Interviewer: A phenylalanine on a loop of our target, an acyltransferase from Anaerolineae, sits among the side chains of a 65-residue minibinder.

The target sequence is MNETVLRGLRVLFPRLKRIPIVRIHGRGNRLQYRGAVLLGVVFDIHGDDNEITIAPGAFLRGVRFHLRGSGHRVHIGAGVRISRRAELWLEDEGGELTIGPGTTIVSAHLAVTEPGSRLVIGPDCMLATDIEIRTGDSHAIFDAQTGERLNPAADVVLEEHVWVGARAIILKGCRIGKGSVVAAGAVVTQSCPPQSIVAGNPARVIRQGIVWTRHRQAKIDHG

The starting binder is MKKFTREELKEILSKEYPGVFEDEETRKLFEEHFDEILAQVNRVLGDDNEDENIADVIGWFLLNL

This is the structural model for those sequences.
């Protein structure tokens, strides 16, 4: 495209004048986002040897990648859509954050803290608004008598086709089974089996044997 | 995949970016690349019907031609 045409287009699309803001302090960091649409994205990296890969066909609006420390890996799968805002927060060393293909998120805070912890969101998940997921508590709790740490970080896994309702919180060490629903406002402190609904604070399995669909006012297919 | 008519995408883009189709070059690029624009919108947004997102994907496409 010639420069005069591009200059004219930029005037007509004022909120699209900026591509992602990139703030990298450290060595060996890699960003790859060719083929993705990034609107209001910030990469904020302090540390070495971090990698962020965003697959083609992804759509990210209002996403801040906050990386502190080294050796972190962030992978955003093909066709992932973050439609309003998110903060992807990794601290310490060697953390992993993966969002599987086709997953949609309206808004979330996703935190991977303490060395080597992992947050894995599987394919085709549907996350509503104001979701919080964390692998760790950031501050230690010790047994007063033994000195043993009581709250170490632990991985979080959402298997494929998990629906997370608005304002849900999913805490360290939880695996949410395939096809499950986390009800709005739930505070999840324990894993659940596939095809479950978990609700409440602390969340409990309130129903099993369910299926869900993205189709509004849908009728389930029996085939 | 959602299907949009040419007129529907023009209406959405004009709503979100008033005056954009007063520019002759923008009209020309939109018409010339309509099939690609539609494919990008469907591919990137899937079931997302928010006019702001649709308009921004179109604008992004045009800025990156």
């Amino acid at each position: 495209m010639n420069e005069t045409v591009l200059r004219g287009l930029r005037v007509l699309f004022p909120r699209l004048k900026r591509i992602p803001i990139v703030r990298i302090h450290g060595r060996g960091n890699r960003l790859q986002y060719r083929g993705a649409v990034l609107l209001g994205v910030v990469f904020d990296i302090h540390g070495d040897d971090n990698e962020i890969t965003i697959a083609p066909g992804a759509f990210l609006r209002g996403v801040r990648f906050h990386l502190r420390g080294s050796g972190h890996r962030v992978h955003i799968g093909a066709g992932v859509r973050i439609s309003r805002r998110a903060e992807l927060w990794l601290e310490d060393e060697g953390g992993e954050l993966t969002i599987g293909p086709g997953t949609t998120i309206v808004s979330a805070h996703l935190a991977v803290t303490e060395p080597g912890s992992r947050l894995v969101i599987g394919p085709d998940c549907m996350l509503a608004t104001d979701i919080e997921i964390r692998t760790g508590d950031s501050h230690a709790i010790f047994d007063a008598q033994t000195g043993e740490r009581l709250n170490p970080a632990a991985d979080v896994v959402l298997e494929e086709h998990v629906w997370v309702g608005a304002r849900a919180i999913i805490l360290k060490g939880c695996r949410i089974g395939k096809g499950s629903v986390v009800a709005a406002g739930a505070v999840v402190t324990q894993s659940c089996p596939p095809q479950s609904i978990v609700a409440g604070n602390p969340a409990r399995v309130i129903r099993q044997g369910i299926v869900w669909t993205r189709h509004r006012q849908a009728k389930i297919d029996h085939g | 995949m959602k299907k949009f008519t040419r007129e529907e995408l023009k209406e959405i883009l004009s709503k979100e970016y008033p005056g954009v189709f007063e520019d002759e070059e923008t009209r020309k690029l939109f018409e010339e690349h309509f099939d690609e624009i539609l494919a990008q919108v469907n591919r990137v947004l899937g079931d997302d019907n928010e006019d702001e997102n649709i308009a921004d994907v179109i604008g992004w496409f045009l800025l990156n031609l």

How do they fit together?

Designer: That residue is target F13, met by binder L13, Y17, V20 and L62. The binder's second and third helices cover target strand residues V37 and F59, while its acidic side chains pair with target R15 and R61. Every structure and binding effect we discuss is computed, with nothing measured. Each design modifies the best one so far, the template.

Interviewer: True or false: L63Y costs the binder some binding.

Designer: True, binding is predicted to fall. Binder L63, on the third helix, rests against target L9, R10 and L16. With tyrosine there is no reliable model of the complex, so I can only guess that the larger ring fits poorly in this template.

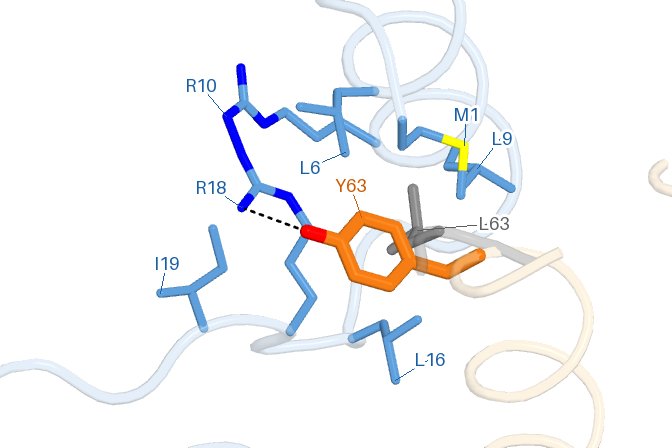
L63Y near target L9, R10 and L16, with the old side chain gray, the new one orange and target residues blue. Dashes in these pictures mark polar contacts in a single prediction; the text goes by what most predictions agree on, which may be fewer bonds.

Interviewer: My colleague thinks E25V, R43E, E52N and L63I together bind more poorly. Do you agree?

Designer: Yes, that is the prediction, and the binder's placement becomes uncertain. E52N removes the charge that pairs with target R61, and L63I reshapes a side chain lying against target L9. Binder E25 touches target V5 in the template and R43 skims the site, so any of these could contribute.

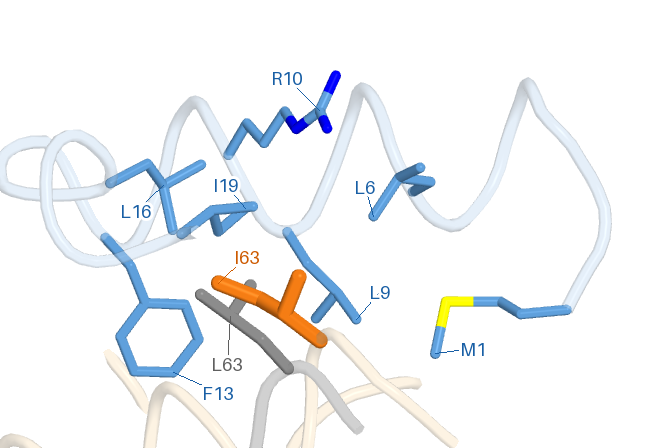
L63I beside target L9, R10 and L16.

Interviewer: With V44A and L65F, is binding tightened or loosened?

Designer: Loosened, by the look of the prediction. Binder V44 sits against target V37 and F59, and L65 against target M1. Alanine offers less hydrophobic surface to those strands, a plausible cost, but the new contacts are unresolved and the mutations come as a pair.

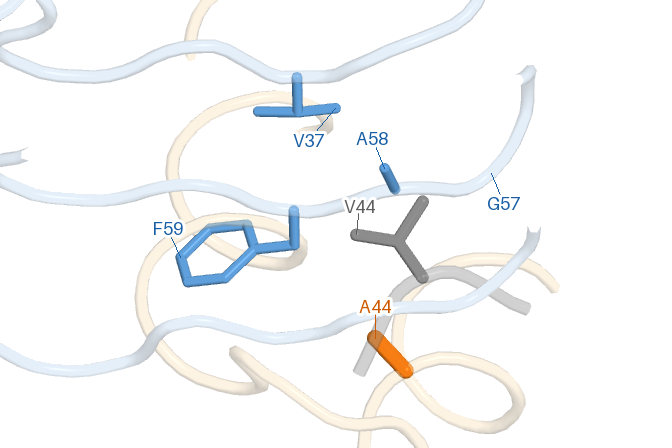
V44A laid onto the template's pose, near target V37 and F59.

Interviewer: I'm deciding whether to order the design with E16Y, Y17H, D47E and E52R. Better or worse?

Designer: Worse; predicted binding drops, and no clear arrangement emerges. In the template, binder E16 and E52 form salt bridges with target R15 and R61 respectively, Y17 lies along target F13, P14 and R15, and D47 is peripheral. Removing both acids and putting an arginine opposite an arginine probably spoils the charge match.

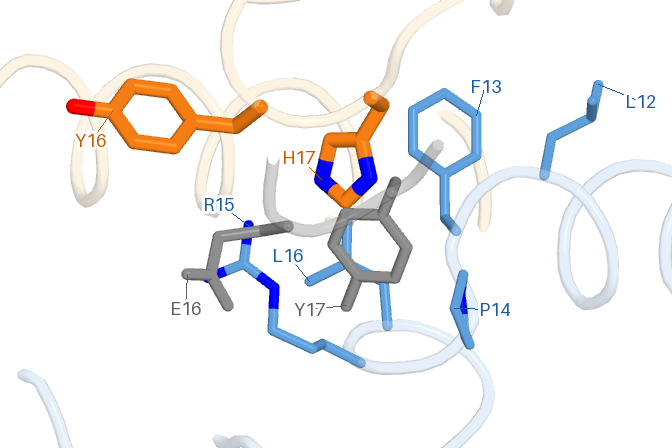
Y17H and E16Y beside target F13, P14 and R15.

Interviewer: I'm tempted to drop E50I from the panel. Would I miss a better binder?

Designer: No, on this template it is expected to bind worse. Binder E50 lies in a loop with no stable target partner, and the isoleucine design has no dependable pose. The contacts don't explain the loss.

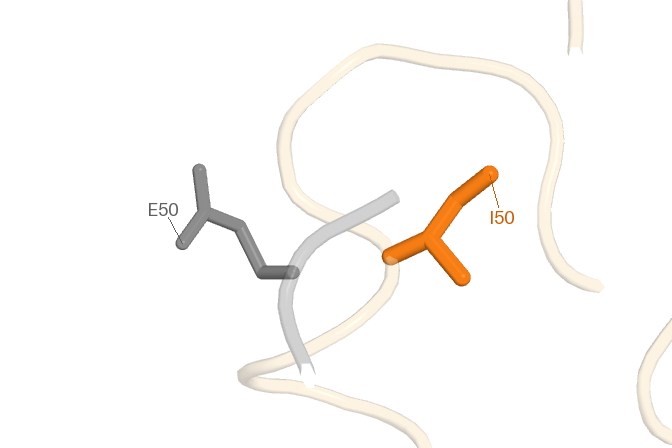
E50I laid onto the template's pose, with no target residue close enough to draw.

Interviewer: True or false: G46S gives up some binding.

Designer: True, as computed. Binder G46, in the loop after the second helix, only grazes target R81, and serine leaves the docking uncertain. Glycine allows backbone angles that other residues resist, which this turn may need.

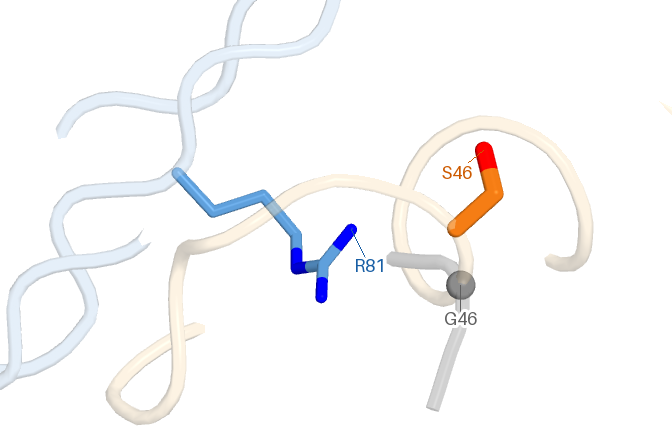
G46S laid onto the template's pose, near target R81.

Interviewer: My colleague expects V44F with W60Y to bind more poorly. Your opinion?

Designer: No, it is predicted to bind more strongly, and it becomes the template. Where binder V44 reaches target V37 and F59, F44 also covers target A36, G57 and A58, and makes a backbone hydrogen bond to target R81. Binder Y60 keeps the tryptophan's contact with target V37 and exchanges target L39 for R18.

Elsewhere, binder E50 gains a salt bridge with target R84, and binder N53 a hydrogen bond to the backbone of target S83. A broad ring plausibly suits a patch of small residues, though I can't divide the credit between the mutations.

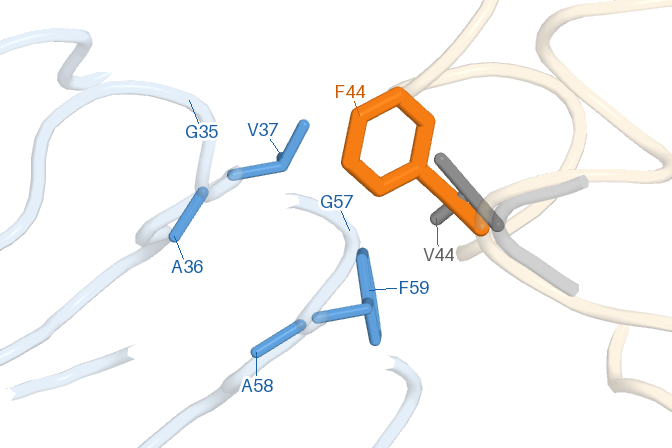
V44F against target A36, V37, G57, A58 and F59.

Interviewer: Do L29R, R43Y, D56E and L65S tighten or loosen binding?

Designer: They loosen it greatly in the prediction, leaving no trustworthy pose. Binder D56 pairs with target R15 and R61, and glutamate's extra carbon may misplace that charge. L65S also removes a hydrophobic partner for target M1. Binder L29 and R43 make only glancing contact, but I can't rule them out.

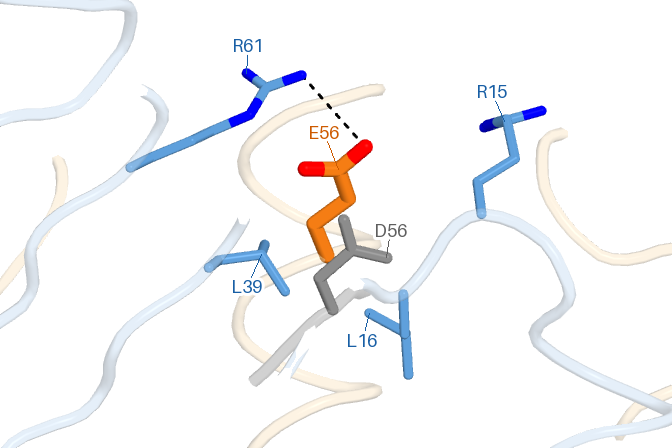
D56E among target R15, L16 and R61.

Interviewer: Suppose I order E16D with N53F. Is that better or worse than the template?

Designer: Far worse, as modelled. Binder N53 lies against target F59 and hydrogen bonds to target R61 and the S83 backbone. A phenylalanine side chain cannot make those bonds, while shortening binder E16 could strain its salt bridge with target R15. Both are inferences, since the new complex is unresolved.

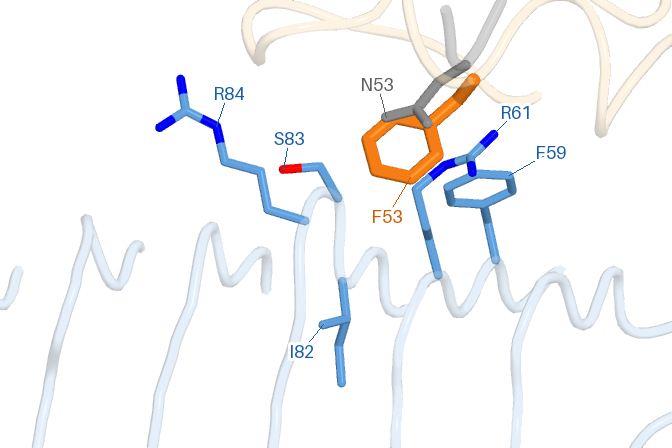
N53F laid onto the template's pose, near target F59, R61 and S83.

Interviewer: What about E50I on this template? Would dropping it mean missing a better binder?

Designer: No, predicted binding declines sharply, with no settled placement. Binder E50 now has a salt bridge with target R84, which isoleucine cannot keep. That may add to the cost, but the mutation also loses on the starting binder, which lacks that bridge.

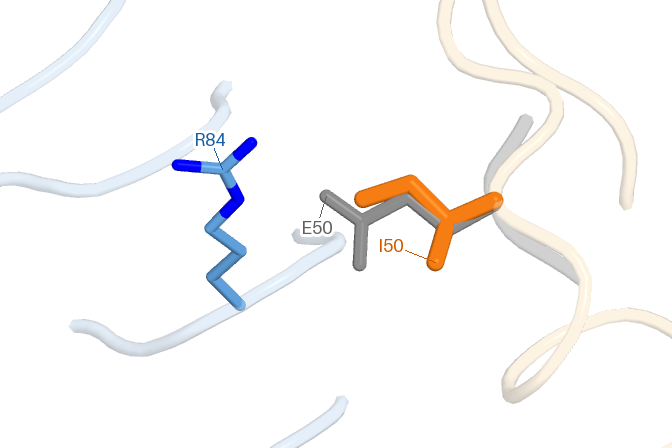
E50I laid onto the template's pose, beside target R84.

Interviewer: True or false: L65W weakens binding.

Designer: True, according to the model. The binder's last residue trades packing against target M1 for a hydrogen bond between their backbones. Binder D47 gains a salt bridge with target R81, and binder L63 reaches target F13. However, binder L13 leaves target F13, F44 loses its bond to target R81, and E50 stops packing against target R84. The bulky terminus seems to shift the wider interface.

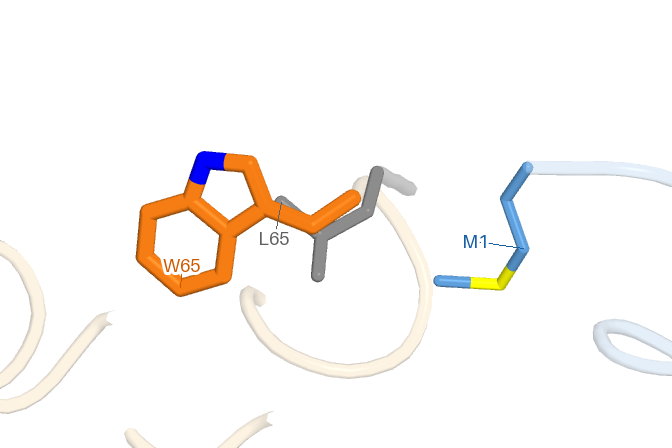
L65W next to target M1.

Interviewer: Is it true, as my colleague thinks, that N53D binds more poorly?

Designer: Yes, the prediction agrees, and the pose becomes doubtful. An acid looks attractive beside target R61, but aspartate lacks the amide hydrogens of binder N53. It therefore can't donate a hydrogen bond to the backbone of target S83, which may matter more than the added charge.

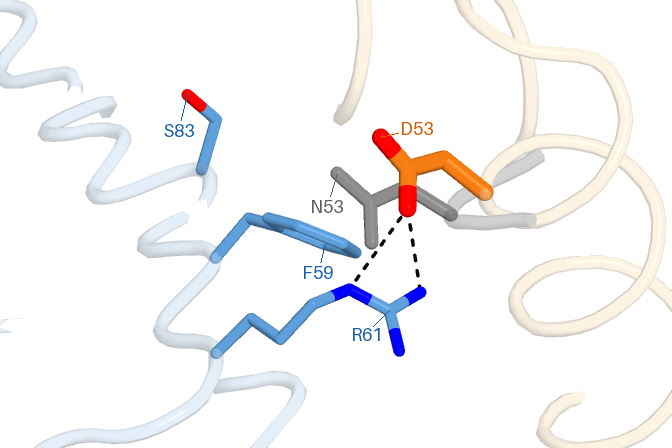
N53D beside target F59, R61 and S83.

Interviewer: With V20P, F44M, N49K and L62E, is binding tighter or looser?

Designer: Much looser, by the computation, with no credible docking. F44M takes the ring off the patch around target V37, and L62E puts a charge where leucine meets target F13. Proline may distort the loop where binder V20 touches target L12 and F13, while binder N49 only brushes target S83. No single cause stands apart.

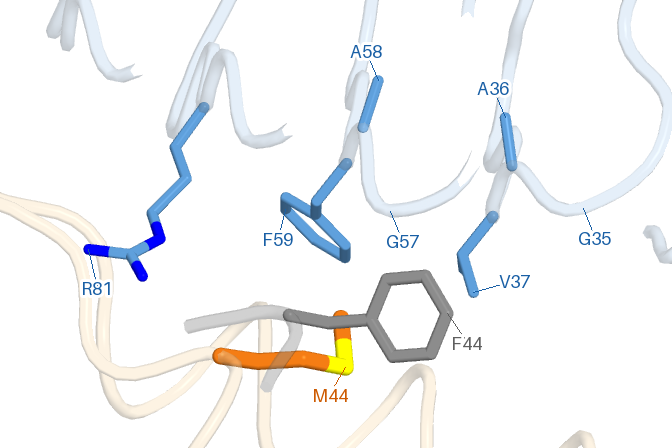
F44M laid onto the template's pose, near target A36, V37, G57 and F59.

Interviewer: I'm considering an order for L63Y on the current template. Better or worse?

Designer: Better; predicted binding improves, and this becomes the template. Binder Y63 keeps leucine's contacts with target L9, R10, L16 and R18, and adds hydrogen bonds to the backbone of target L9 and R10. Binder L62 also reaches target L9. In exchange, target R15 loses its hydrogen bond with binder Y17 and its salt bridge with binder D56, and binder V20 leaves target L12.

The same mutation loses on the starting binder, so V44F and W60Y apparently create a setting where tyrosine fits.

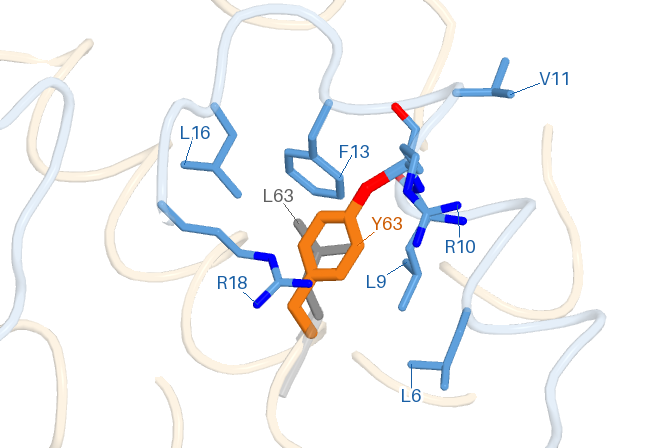
L63Y among target L9, R10, L16 and R18.

Interviewer: I'm inclined to leave out R43K. Would I be overlooking a better binder?

Designer: No, alone it is predicted to bind far worse, and its placement is unclear. Binder R43 only skims target G35, P56 and G57, and lysine keeps the charge. Such light contacts don't account for so large a loss.

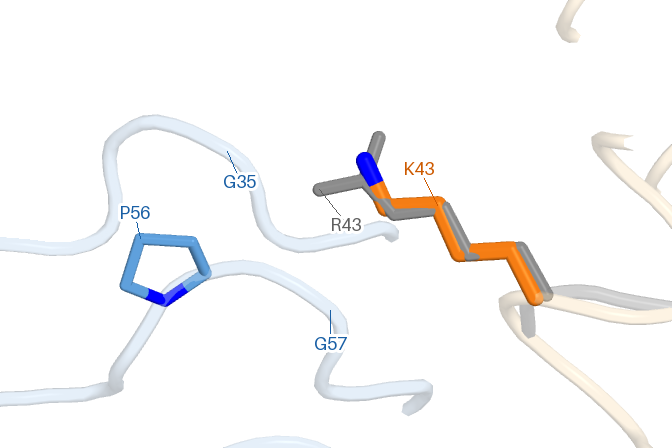
R43K near target G35, P56 and G57.

Interviewer: True or false: Y17M, L29Y, D47Q and G59L together cost binding.

Designer: True, the computed loss is large, and no firm pose remains. Y17M removes the ring lying along target F13, P14 and R15, and G59L may crowd target F13 and L16. Binder L29 and D47 hardly reach the target, though their share is unknown.

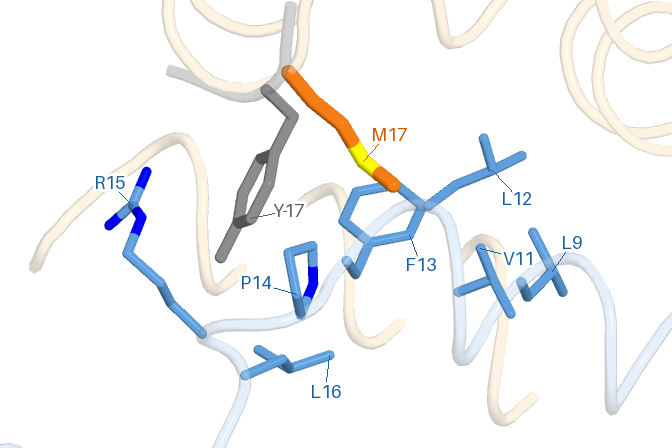
Y17M laid onto the template's pose, beside target F13, P14 and R15.

Interviewer: My colleague suspects that F21L, Q40F, R43K and E50I make a poorer binder. Is that so?

Designer: No, predicted binding is stronger, and all four carry forward. Binder Q40 has no lasting contact, whereas F40 rests on target V37. Binder I50 still lies against target R84, without the salt bridge, and binder V20 regains target L12. Neither L21 nor K43 of the binder holds a steady contact.

Extra hydrophobic cover for target V37 is an appealing explanation, but no design isolates Q40F. Since R43K and E50I each lose alone, their effects appear to depend on the accompanying mutations.

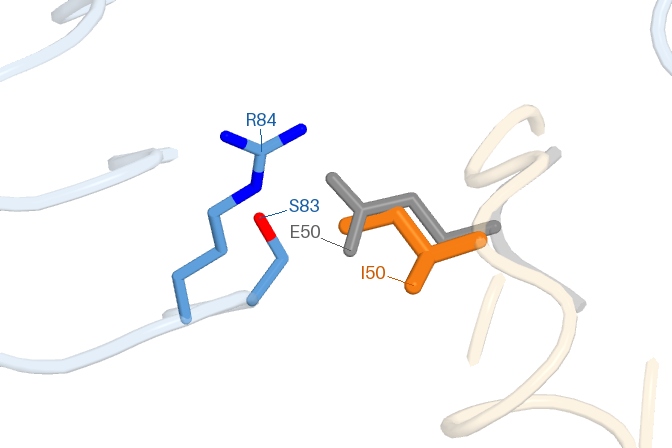
E50I beside target S83 and R84.

Interviewer: With N53F alone, is binding tightened or loosened?

Designer: Loosened a great deal, the model suggests, and the complex is no longer well defined. Phenylalanine might seem a good partner for target F59, but it forfeits binder N53's hydrogen bonds to target R61 and the S83 backbone. Together with N53D, this points to a need for a compact amide.

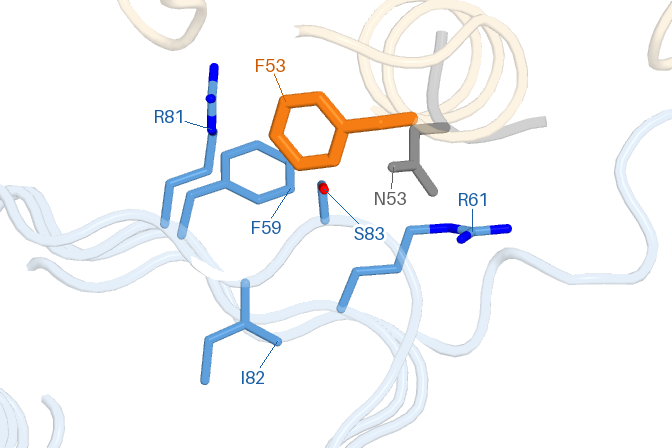
N53F among target F59, R61 and S83.

Interviewer: Which design comes out best overall?

Designer: The one carrying F21L, Q40F, R43K, V44F, E50I, W60Y and L63Y. It is predicted to bind far better than the start, with a confidently modelled interface.

Its sequence is MKKFTREELKEILSKEYPGVLEDEETRKLFEEHFDEILAFVNKFLGDDNIDENIADVIGYFLYNL

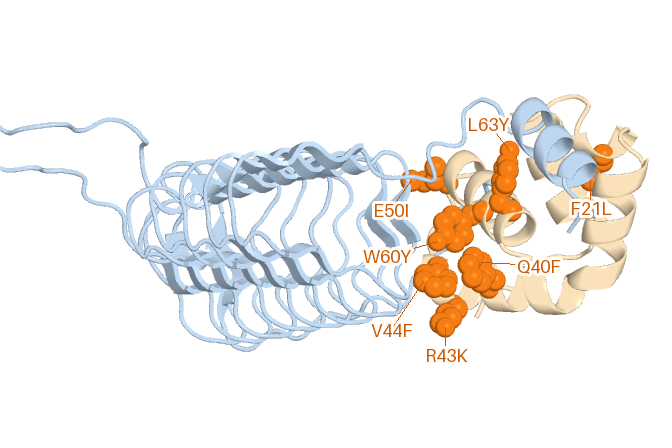
The whole final complex, with the target pale blue, the binder pale orange and side chains that differ from the start as orange spheres.

Interviewer: So what does this target want from a binder?

Designer: The predictions favor aromatic cover around target V37, supplied by binder F40, F44 and Y60, with aliphatic L45 and V57 against target F59. They favor hydrophobic packing around target F13, from binder L13, Y17, V20 and L62. Once binder F44 and Y60 are present, tyrosine at 63 suits the surface around target L9 and R10.

Among polar contacts, they favor asparagine at binder 53, linking target R61 and the S83 backbone, and the best design retains binder acids E16, E52 and D56 facing target R15 and R61.

They disfavor aspartate or phenylalanine at binder 53, serine at 46 and tryptophan at 65, as well as R43K or E50I alone. Designs that shrink binder residue 44, alter those acids or put a charge at 62 also fare worse, although that evidence comes only from combined mutations.